The target was the GYD domain from Halobacteria.

Target sequence: MPTYITHVDVDGDEYQNPQELASIWGSIREDVRQLGGEILDTHVVLGPYDFDVRFEVSDDWEAFQVTQVIERHGLDTETMQALPIERLGEVVEDV

Starting minibinder sequence: SALRRLKAEAMIRTYKGYVGYKQHNEEMGYEIVLSPEDQAKYDRMVSLNQQAIAKYEAGTLTDADIEKLPEGQRLGNEVQRAVSRQVIAQQ

Predicted complex (target, then binder):
């Protein structure tokens, strides 16, 4: 199953209560499961983004449905596919 | 090199999603009309990302092409956000 990492920002001051902010991730996880995906990890990060989310989907298009679910909760996303590090062992040298 | 080529593969798969995002949402019944500014971004994004996809699939993607992929990703994300705002407003 394809794996994705998305960097997530809270849109403005959408949430003021930490418990409210934490609880939306439960709702997001359920919505993602209904799409056929799964959130593997979510971390609060101390950089240019607020959260880092890793998730799996059945195909690459479903990743964009997942990001739309996240964005529906007043969050902005920037998403990239993640490949297993084992893919490095499968690459043929160019020379 | 090998790592650079693997990263390009991941980025190119994301490009296919960026290129198709507006159409797929329209096929689901959403009405999406981009502003002139966002339409210009959409046109540029499609041009850049489809060229990169075609070169990758033909095996002709150069290291110089790979170094330019972040622009296609940035435009893709901006267009995706513009489309999403309209989709969400209709939900």
């Amino acid at each position: 199953m394809p794996t994705y990492i998305t960097h997530v920002d809270v849109d403005g001051d959408e949430y003021q209560n930490p418990q409210e902010l934490a609880s939306i991730w439960g709702s997001i996880r359920e919505d993602v499961r209904q799409l056929g995906g799964e959130i593997l990890d979510t971390h609060v990060v101390l950089g240019p983004y607020d959260f880092d989310v890793r998730f799996e989907v059945s195909d690459d298009w479903e990743a964009f449905q997942v990001t739309q679910v996240i964005e529906r909760h007043g969050l902005d996303t920037e998403t990239m596919q993640a490949l297993p590090i084992e893919r490095l062992g499968e690459v043929v040298e160019d020379v | 090199s090998a790592l650079r080529r693997l990263k390009a593969e991941a980025m190119i798969r994301t490009y296919k999603g960026y290129v198709g995002y507006k159409q797929h949402n329209e096929e689901m019944g959403y009405e999406i009309v981009l502003s002139p500014e966002d339409q210009a971004k959409y046109d540029r994004m499609v041009s850049l990302n489809q060229q990169a996809i075609a070169k990758y699939e033909a095996g002709t993607l150069t290291d110089a092409d790979i170094e330019k992929l972040p622009e296609g990703q940035r435009l893709g994300n901006e267009v995706q956000r513009a489309v999403s705002r309209q989709v969400i407003a209709q939900q």

All structures and shifts in binding described here were computed by a model that assessed predicted interfaces, and none was measured.

The first design introduced Gly20Glu/His24Lys into the binder's first helix, where Gly20 had no lasting contact and His24 lay against target Trp61. Its affinity was estimated to be higher than that of the starting design, and both changes were kept. Lys24 remained on Trp61 and Glu20 joined it, despite the nearby negative charge of target Asp59. Fuller coverage of the tryptophan ring may explain the gain, although neither change was tested alone.

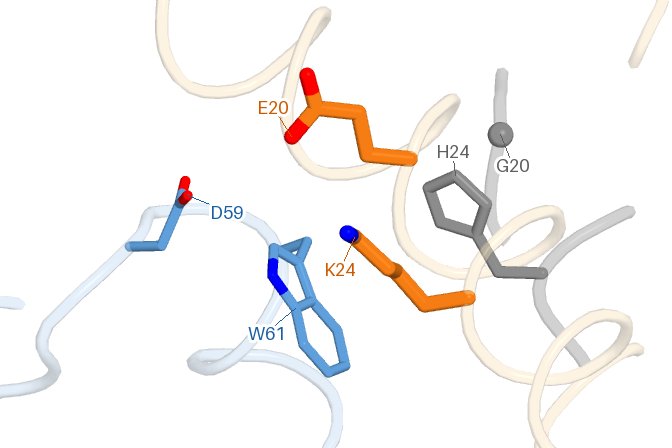
Gly20Glu/His24Lys beside target Asp59 and Trp61, with old side chains in gray, new ones in orange and target residues in blue. Throughout, dashed lines are the polar contacts of just the one model drawn; the description keeps to bonds found in a majority of the models.

Gln73Ser/Arg81Tyr altered the third helix, where Gln73 hydrogen-bonded to the backbone of target Thr79 and Arg81 formed a salt bridge with target Asp76. With these changes, affinity was predicted to decrease, and they were set aside. Ser73 made no stable contact, and Tyr81 only grazed target Asp11 and Asp76. Serine was probably too short to reach the backbone, while tyrosine lacked a charge to pair with aspartate.

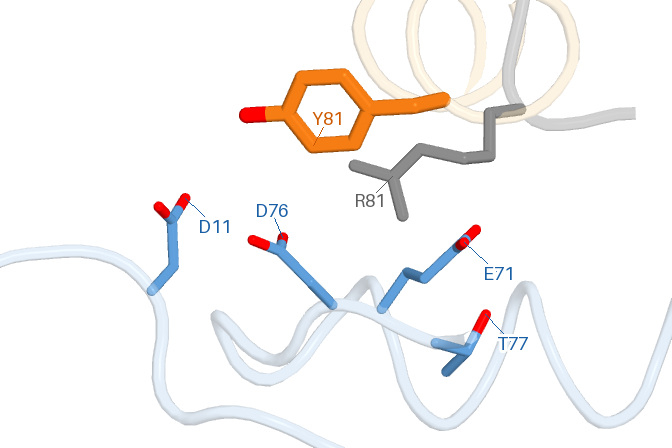
Arg81Tyr with target Asp11, Glu71, Asp76 and Thr77.

Arg13Asn replaced a first-helix arginine that sat close to target Arg87. In its presence, modelled binding appeared enhanced, making this the best design so far. Asn13 rested against target Gln81 and hydrogen-bonded to it, while binder Arg5 gained a salt bridge with target Asp94. The smaller, neutral amide probably relieved repulsion between the arginines and provided a suitable partner for the glutamine.

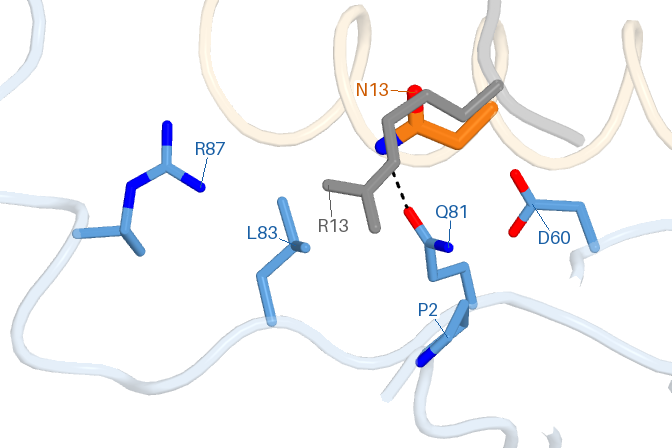
Arg13Asn among target Asp60, Gln81, Leu83 and Arg87.

Leu6Phe/Glu20Asn changed two first-helix residues: Leu6, nestled among target Leu83, Arg87, Leu88 and Val91, and Glu20, near target Asp59. With both present, the binder's hold was expected to stay about the same, and neither was retained. Phe6 touched the same partners as leucine, whereas Asn20 had no persistent contact. The largely hydrophobic patch seemed able to accept a phenyl ring, though opposing effects of the two changes could have cancelled.

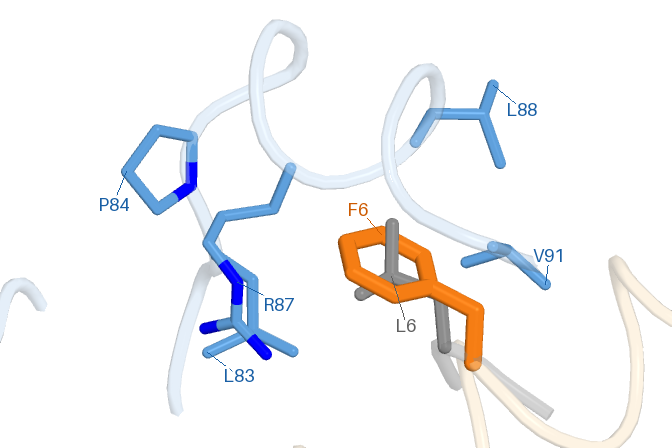
Leu6Phe among target Leu83, Arg87, Leu88 and Val91.

Gln91Thr replaced the binder's C-terminal residue, which hydrogen-bonded to target Arg72. The variant's affinity was estimated to be close to that of the best design so far, and glutamine was kept. Thr91 scarcely reached Arg72, suggesting that a hydrogen bond from a presumably mobile chain end contributed little.

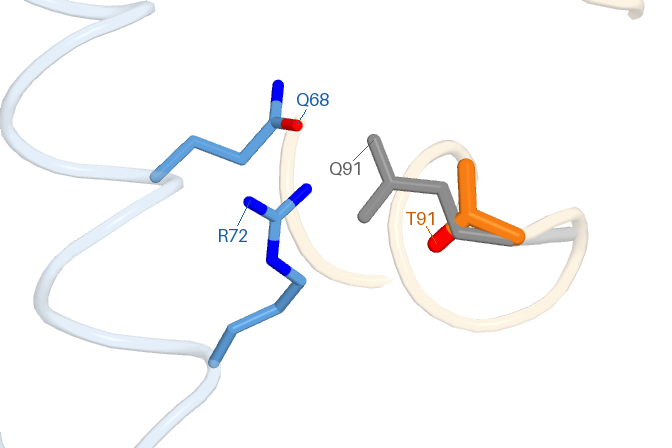
Gln91Thr near target Gln68 and Arg72.

Leu6Trp/Ile88His changed the leucine facing target Leu83, Arg87, Leu88 and Val91, together with a third-helix isoleucine lying against target Gln68, Glu71 and Arg72. Affinity was predicted to fall sharply with this pair, which was rejected. The binder could not be placed reliably on the target, so its new contacts were unknown. Tryptophan may have been too bulky, or histidine a poor substitute for the aliphatic packing of isoleucine.

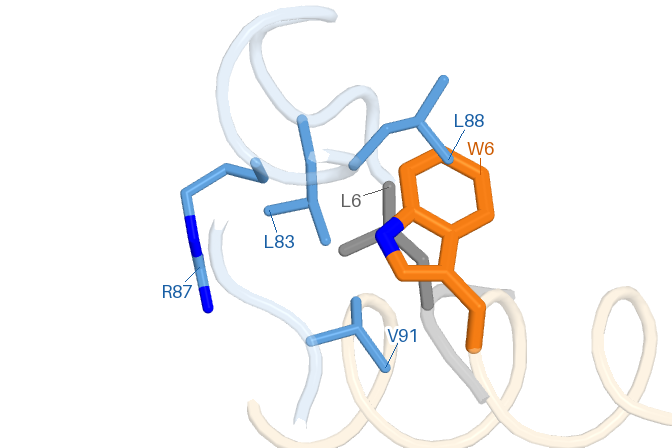
Leu6Trp, overlaid on the earlier design's pose, with target Leu83, Arg87, Leu88 and Val91.

Asn13Ser/Gln80Lys replaced the asparagine bonded to target Gln81 and a third-helix glutamine that touched target Phe64 and hydrogen-bonded to target Thr67. In their presence, computed binding appeared diminished, and the changes were dropped. Lys80 preserved both contacts and added a salt bridge with target Glu71, but Ser13 only brushed target Asp60 and Gln81. Losing the asparagine's hydrogen bond may have cost more than the new charge pair returned.

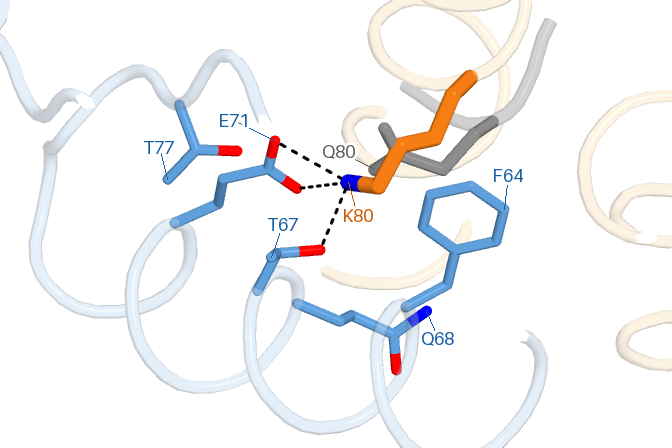
Gln80Lys with target Phe64, Thr67, Gln68 and Glu71.

Leu6Gln/Val87Gly exchanged the leucine on the patch around target Leu83 and a third-helix valine resting on target Gln68. With both in place, the binder's hold was expected to loosen greatly, and neither was kept. No dependable bound arrangement emerged. A polar amide plausibly suited the hydrophobic patch poorly, while glycine removed a packing side chain and may have destabilized the helix.

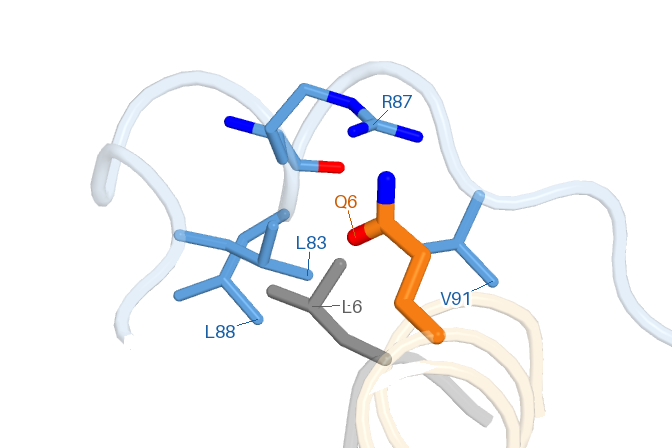
Leu6Gln, superimposed on the earlier design's pose, with target Leu83, Arg87, Leu88 and Val91.

Asn13Phe/Arg81Asn altered two binder residues that hydrogen-bonded to the target, Asn13 to Gln81 and Arg81, by now, to the backbone of Thr77. Affinity was estimated to be far lower than that of the best design so far, which stood. Asn81 maintained the backbone bond, but Phe13 found no steady partner, and the salt bridges from binder Arg5 and Glu9 disappeared. This suggested a disturbance along the first helix, although the two changes were not separated.

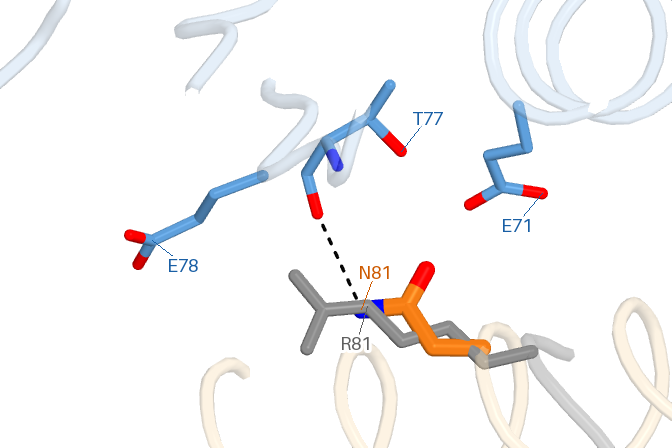
Arg81Asn beside target Glu71, Thr77 and Glu78.

Tyr18Ile/Glu57Asn replaced a first-helix tyrosine lying against target Phe64 and a second-helix glutamate with no regular target contact. With these changes, affinity was predicted to increase greatly, and both were carried forward. Ile18 still met Phe64, and Asn57 remained without a partner. Hydrogen bonds appeared from binder Thr14 to the backbone of target Gln81 and from binder Ser84 to target Glu71. The smaller isoleucine may have let both contacting helices settle more favorably, but removing a negative charge near an acidic target could also have helped.

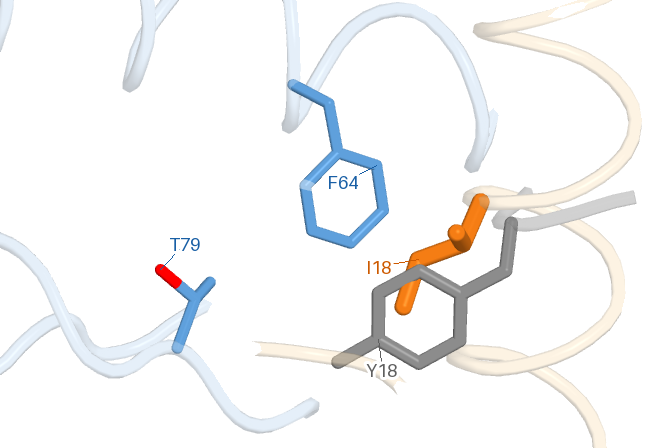
Tyr18Ile with target Phe64 and Thr79.

Val87Asp changed only the third-helix valine that leaned on target Gln68. In its presence, modelled binding appeared greatly diminished, so valine stayed. Asp87 hydrogen-bonded to Gln68, but binder Ser84 lost its bond to target Glu71. The new bond probably could not repay the loss of nonpolar packing and the cost of bringing a carboxylate toward an acidic surface.

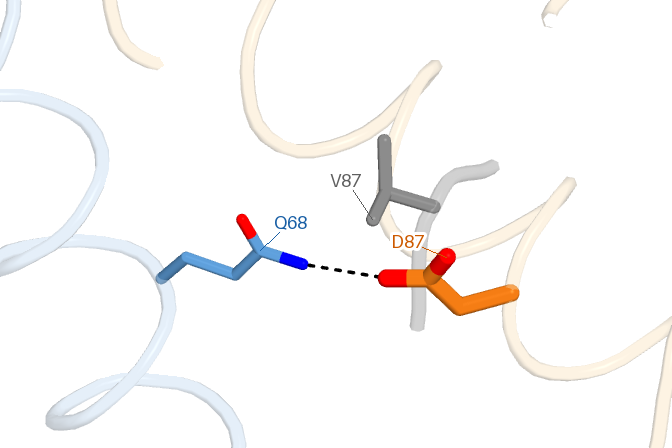
Val87Asp beside target Gln68.

Glu20Asp/Gly59Pro shortened the glutamate that lay on target Trp61 near Asp59 and replaced a loop glycine that skimmed target Asp94. With this pair present, the binder's hold was expected to loosen markedly, and the design was discarded. Asp20 hardly reached Trp61, binder Met28 also left that ring, and Pro59 stayed marginal. Aspartate presumably kept the unfavorable charge while giving up packing, and proline may have strained the loop.

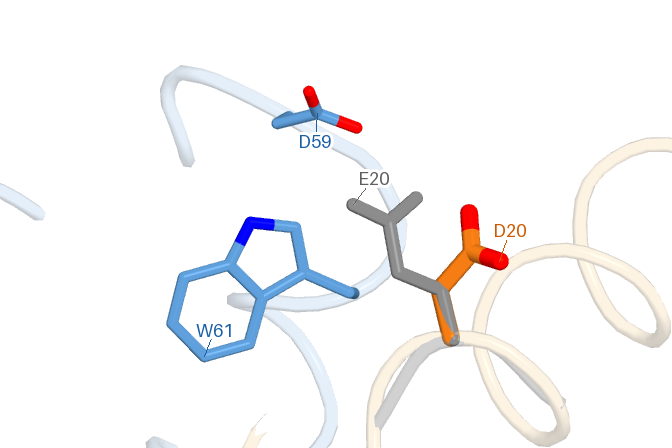
Glu20Asp near target Asp59 and Trp61.

Met28Gln/Lys55Asp replaced a first-helix methionine touching target Trp61 and a second-helix lysine without a steady target partner. The estimated affinity was close to that of the best design so far, and the changes were not adopted. Neither new residue engaged the target, which suggested that the methionine's contact was dispensable.

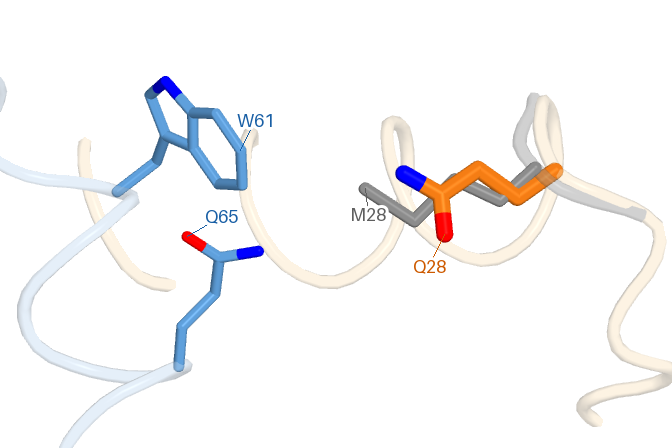
Met28Gln with target Trp61 and Gln65.

Ile18Gln/Gln80Met changed two binder residues in contact with target Phe64, of which Gln80 also hydrogen-bonded to target Thr67 and Glu71. Given these changes, affinity was predicted to decrease, and they were not retained. Both new side chains still touched Phe64, but Met80 made neither hydrogen bond, and binder Ser84 lost its bond to Glu71. The pair probably mismatched both sites, putting an amide against an aromatic ring and a nonpolar group among polar partners.

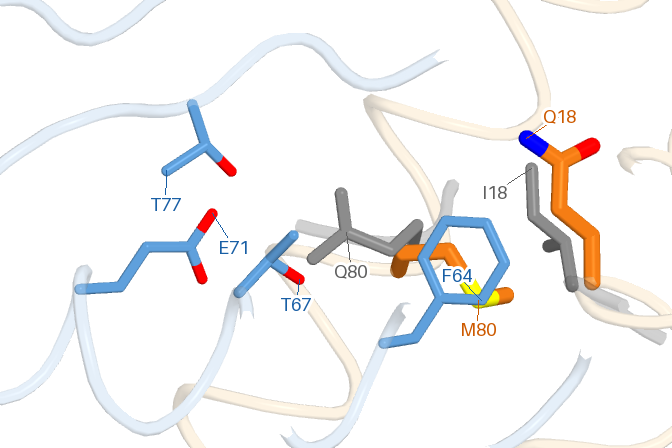
Ile18Gln/Gln80Met with target Phe64, Thr67, Glu71 and Thr77.

Glu9His/Gly59His replaced the first-helix glutamate that touched target Leu83 and paired with target Arg87, along with the loop glycine near target Asp94. In their presence, computed binding appeared essentially unaffected, and the best design so far was unchanged. His9 lay against target Val95 and His59 hydrogen-bonded to Asp94, while the start of the first helix lost contact with target Val91. New interactions with the target's tail may have balanced those given up.

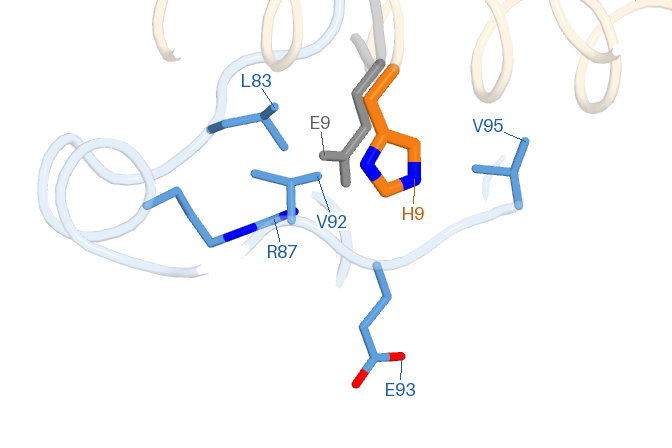
Glu9His with target Leu83, Arg87 and Val95.

Glu9Asp/Ala10Ile shortened the salt-bridge partner of target Arg87 and enlarged the neighboring alanine, which sat against target Gln81 and Leu83. With both in place, the binder's hold was expected to loosen severely, and the pair was rejected. The modelled complex was too uncertain to assign contacts. Isoleucine may have crowded a closely fitting site, and aspartate may have fallen short of the arginine.

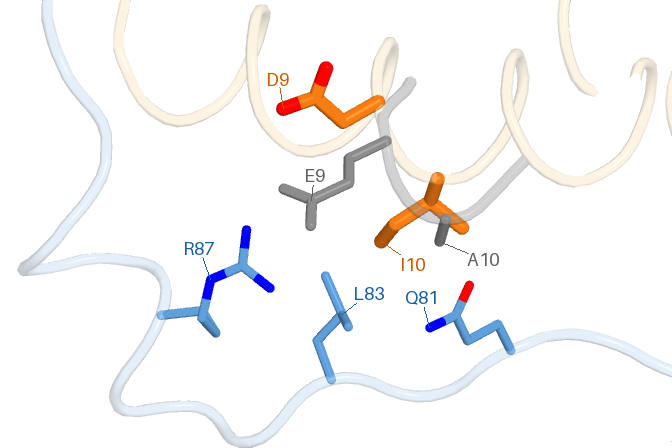
Glu9Asp/Ala10Ile, overlaid on the earlier design's pose, with target Gln81, Leu83 and Arg87.

Ala2Ile/Met28Ala altered opposite ends of the first helix, where Ala2 touched target Val91 and Met28 touched target Trp61. Affinity was estimated to be similar to that of the best design so far, and neither change was kept. Ile2 contacted target Leu88, which binder Leu3 no longer did, and Ala28 had no lasting partner. Packing seemed to be redistributed rather than increased, and the methionine again appeared dispensable.

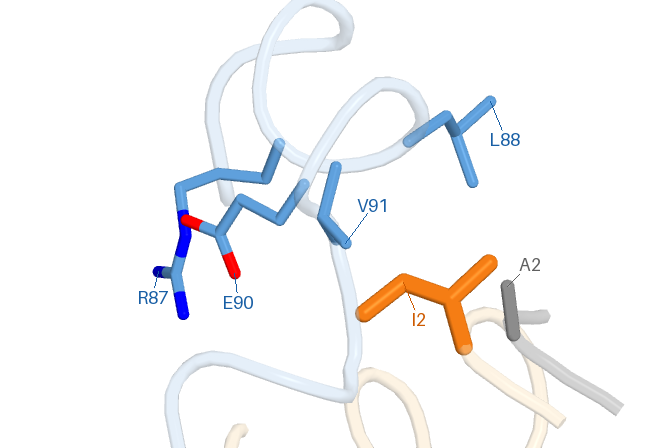
Ala2Ile near target Arg87, Leu88, Glu90 and Val91.

Leu3Ala/Tyr21Arg changed two first-helix residues. Leu3 touched target Leu88, while Tyr21 lay against target Trp61, Phe64 and Gln65 and hydrogen-bonded to target Gln68. With this pair, affinity was predicted to drop steeply, and it was set aside. No trustworthy placement of the binder was obtained. A flexible, charged arginine probably could not reproduce tyrosine's combination of ring packing and hydrogen bonding, although trimming Leu3 may have contributed.

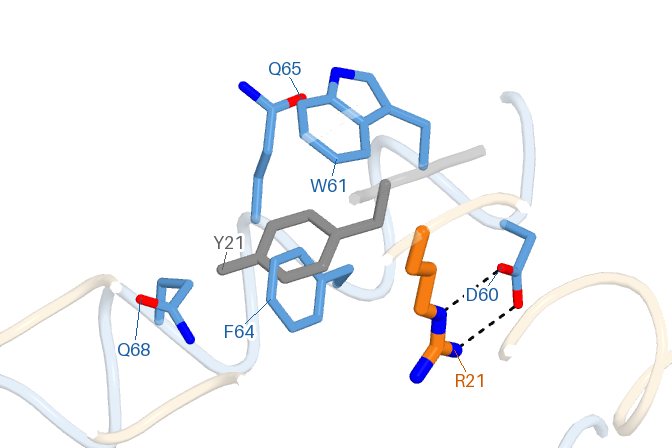
Tyr21Arg, superimposed on the earlier design's pose, with target Trp61, Phe64, Gln65 and Gln68.

The best design overall carried Arg13Asn/Tyr18Ile/Gly20Glu/His24Lys/Glu57Asn. It ranked far above the starting design in predicted binding, and its interface was modelled with confidence.

Final sequence: SALRRLKAEAMINTYKGIVEYKQKNEEMGYEIVLSPEDQAKYDRMVSLNQQAIAKYNAGTLTDADIEKLPEGQRLGNEVQRAVSRQVIAQQ

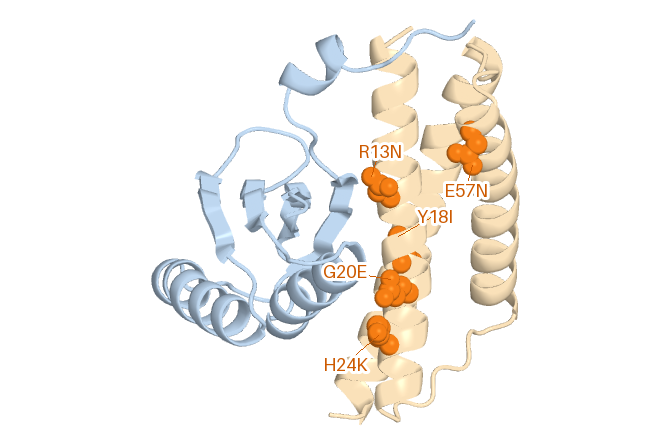
The whole final complex, with the target in pale blue, the binder in pale orange and the side chains that differ from the start as orange spheres.

Taken together, the predictions favored a binder that engaged this target through its first and third helices. Early in the first helix, they favored a hydrophobic residue of moderate size at binder position 6, leucine or possibly phenylalanine, against target Leu83, Leu88 and Val91, with a small alanine at position 10. At position 13, a neutral asparagine bonded to target Gln81 was the only improvement traced to a single change. Farther along, target Trp61 and Phe64 were best covered by isoleucine at binder position 18, tyrosine at 21, and the long side chains of glutamate and lysine at 20 and 24.

On the third helix, the predictions favored polar side chains able to reach the target's strand backbone from binder positions 73, 77 and 81, with Gln80 bonding to target Thr67 and Glu71 and Ser84 also engaging Glu71. Beyond these, aliphatic residues at binder positions 87 and 88 suited the surface around target Gln68. Binder positions 2, 28, 55 and 91 tolerated the replacements tried.

The predictions most directly disfavored aspartate at binder position 87. With the caution that the remaining evidence came from paired changes, they also argued against very bulky or polar residues at 6, added bulk at 10 or 13, shortened acidic side chains at 9 or 20, arginine at 21 and proline at 59. An added hydrogen bond or salt bridge did not by itself improve predicted binding when existing packing or hydrogen bonds were lost in exchange.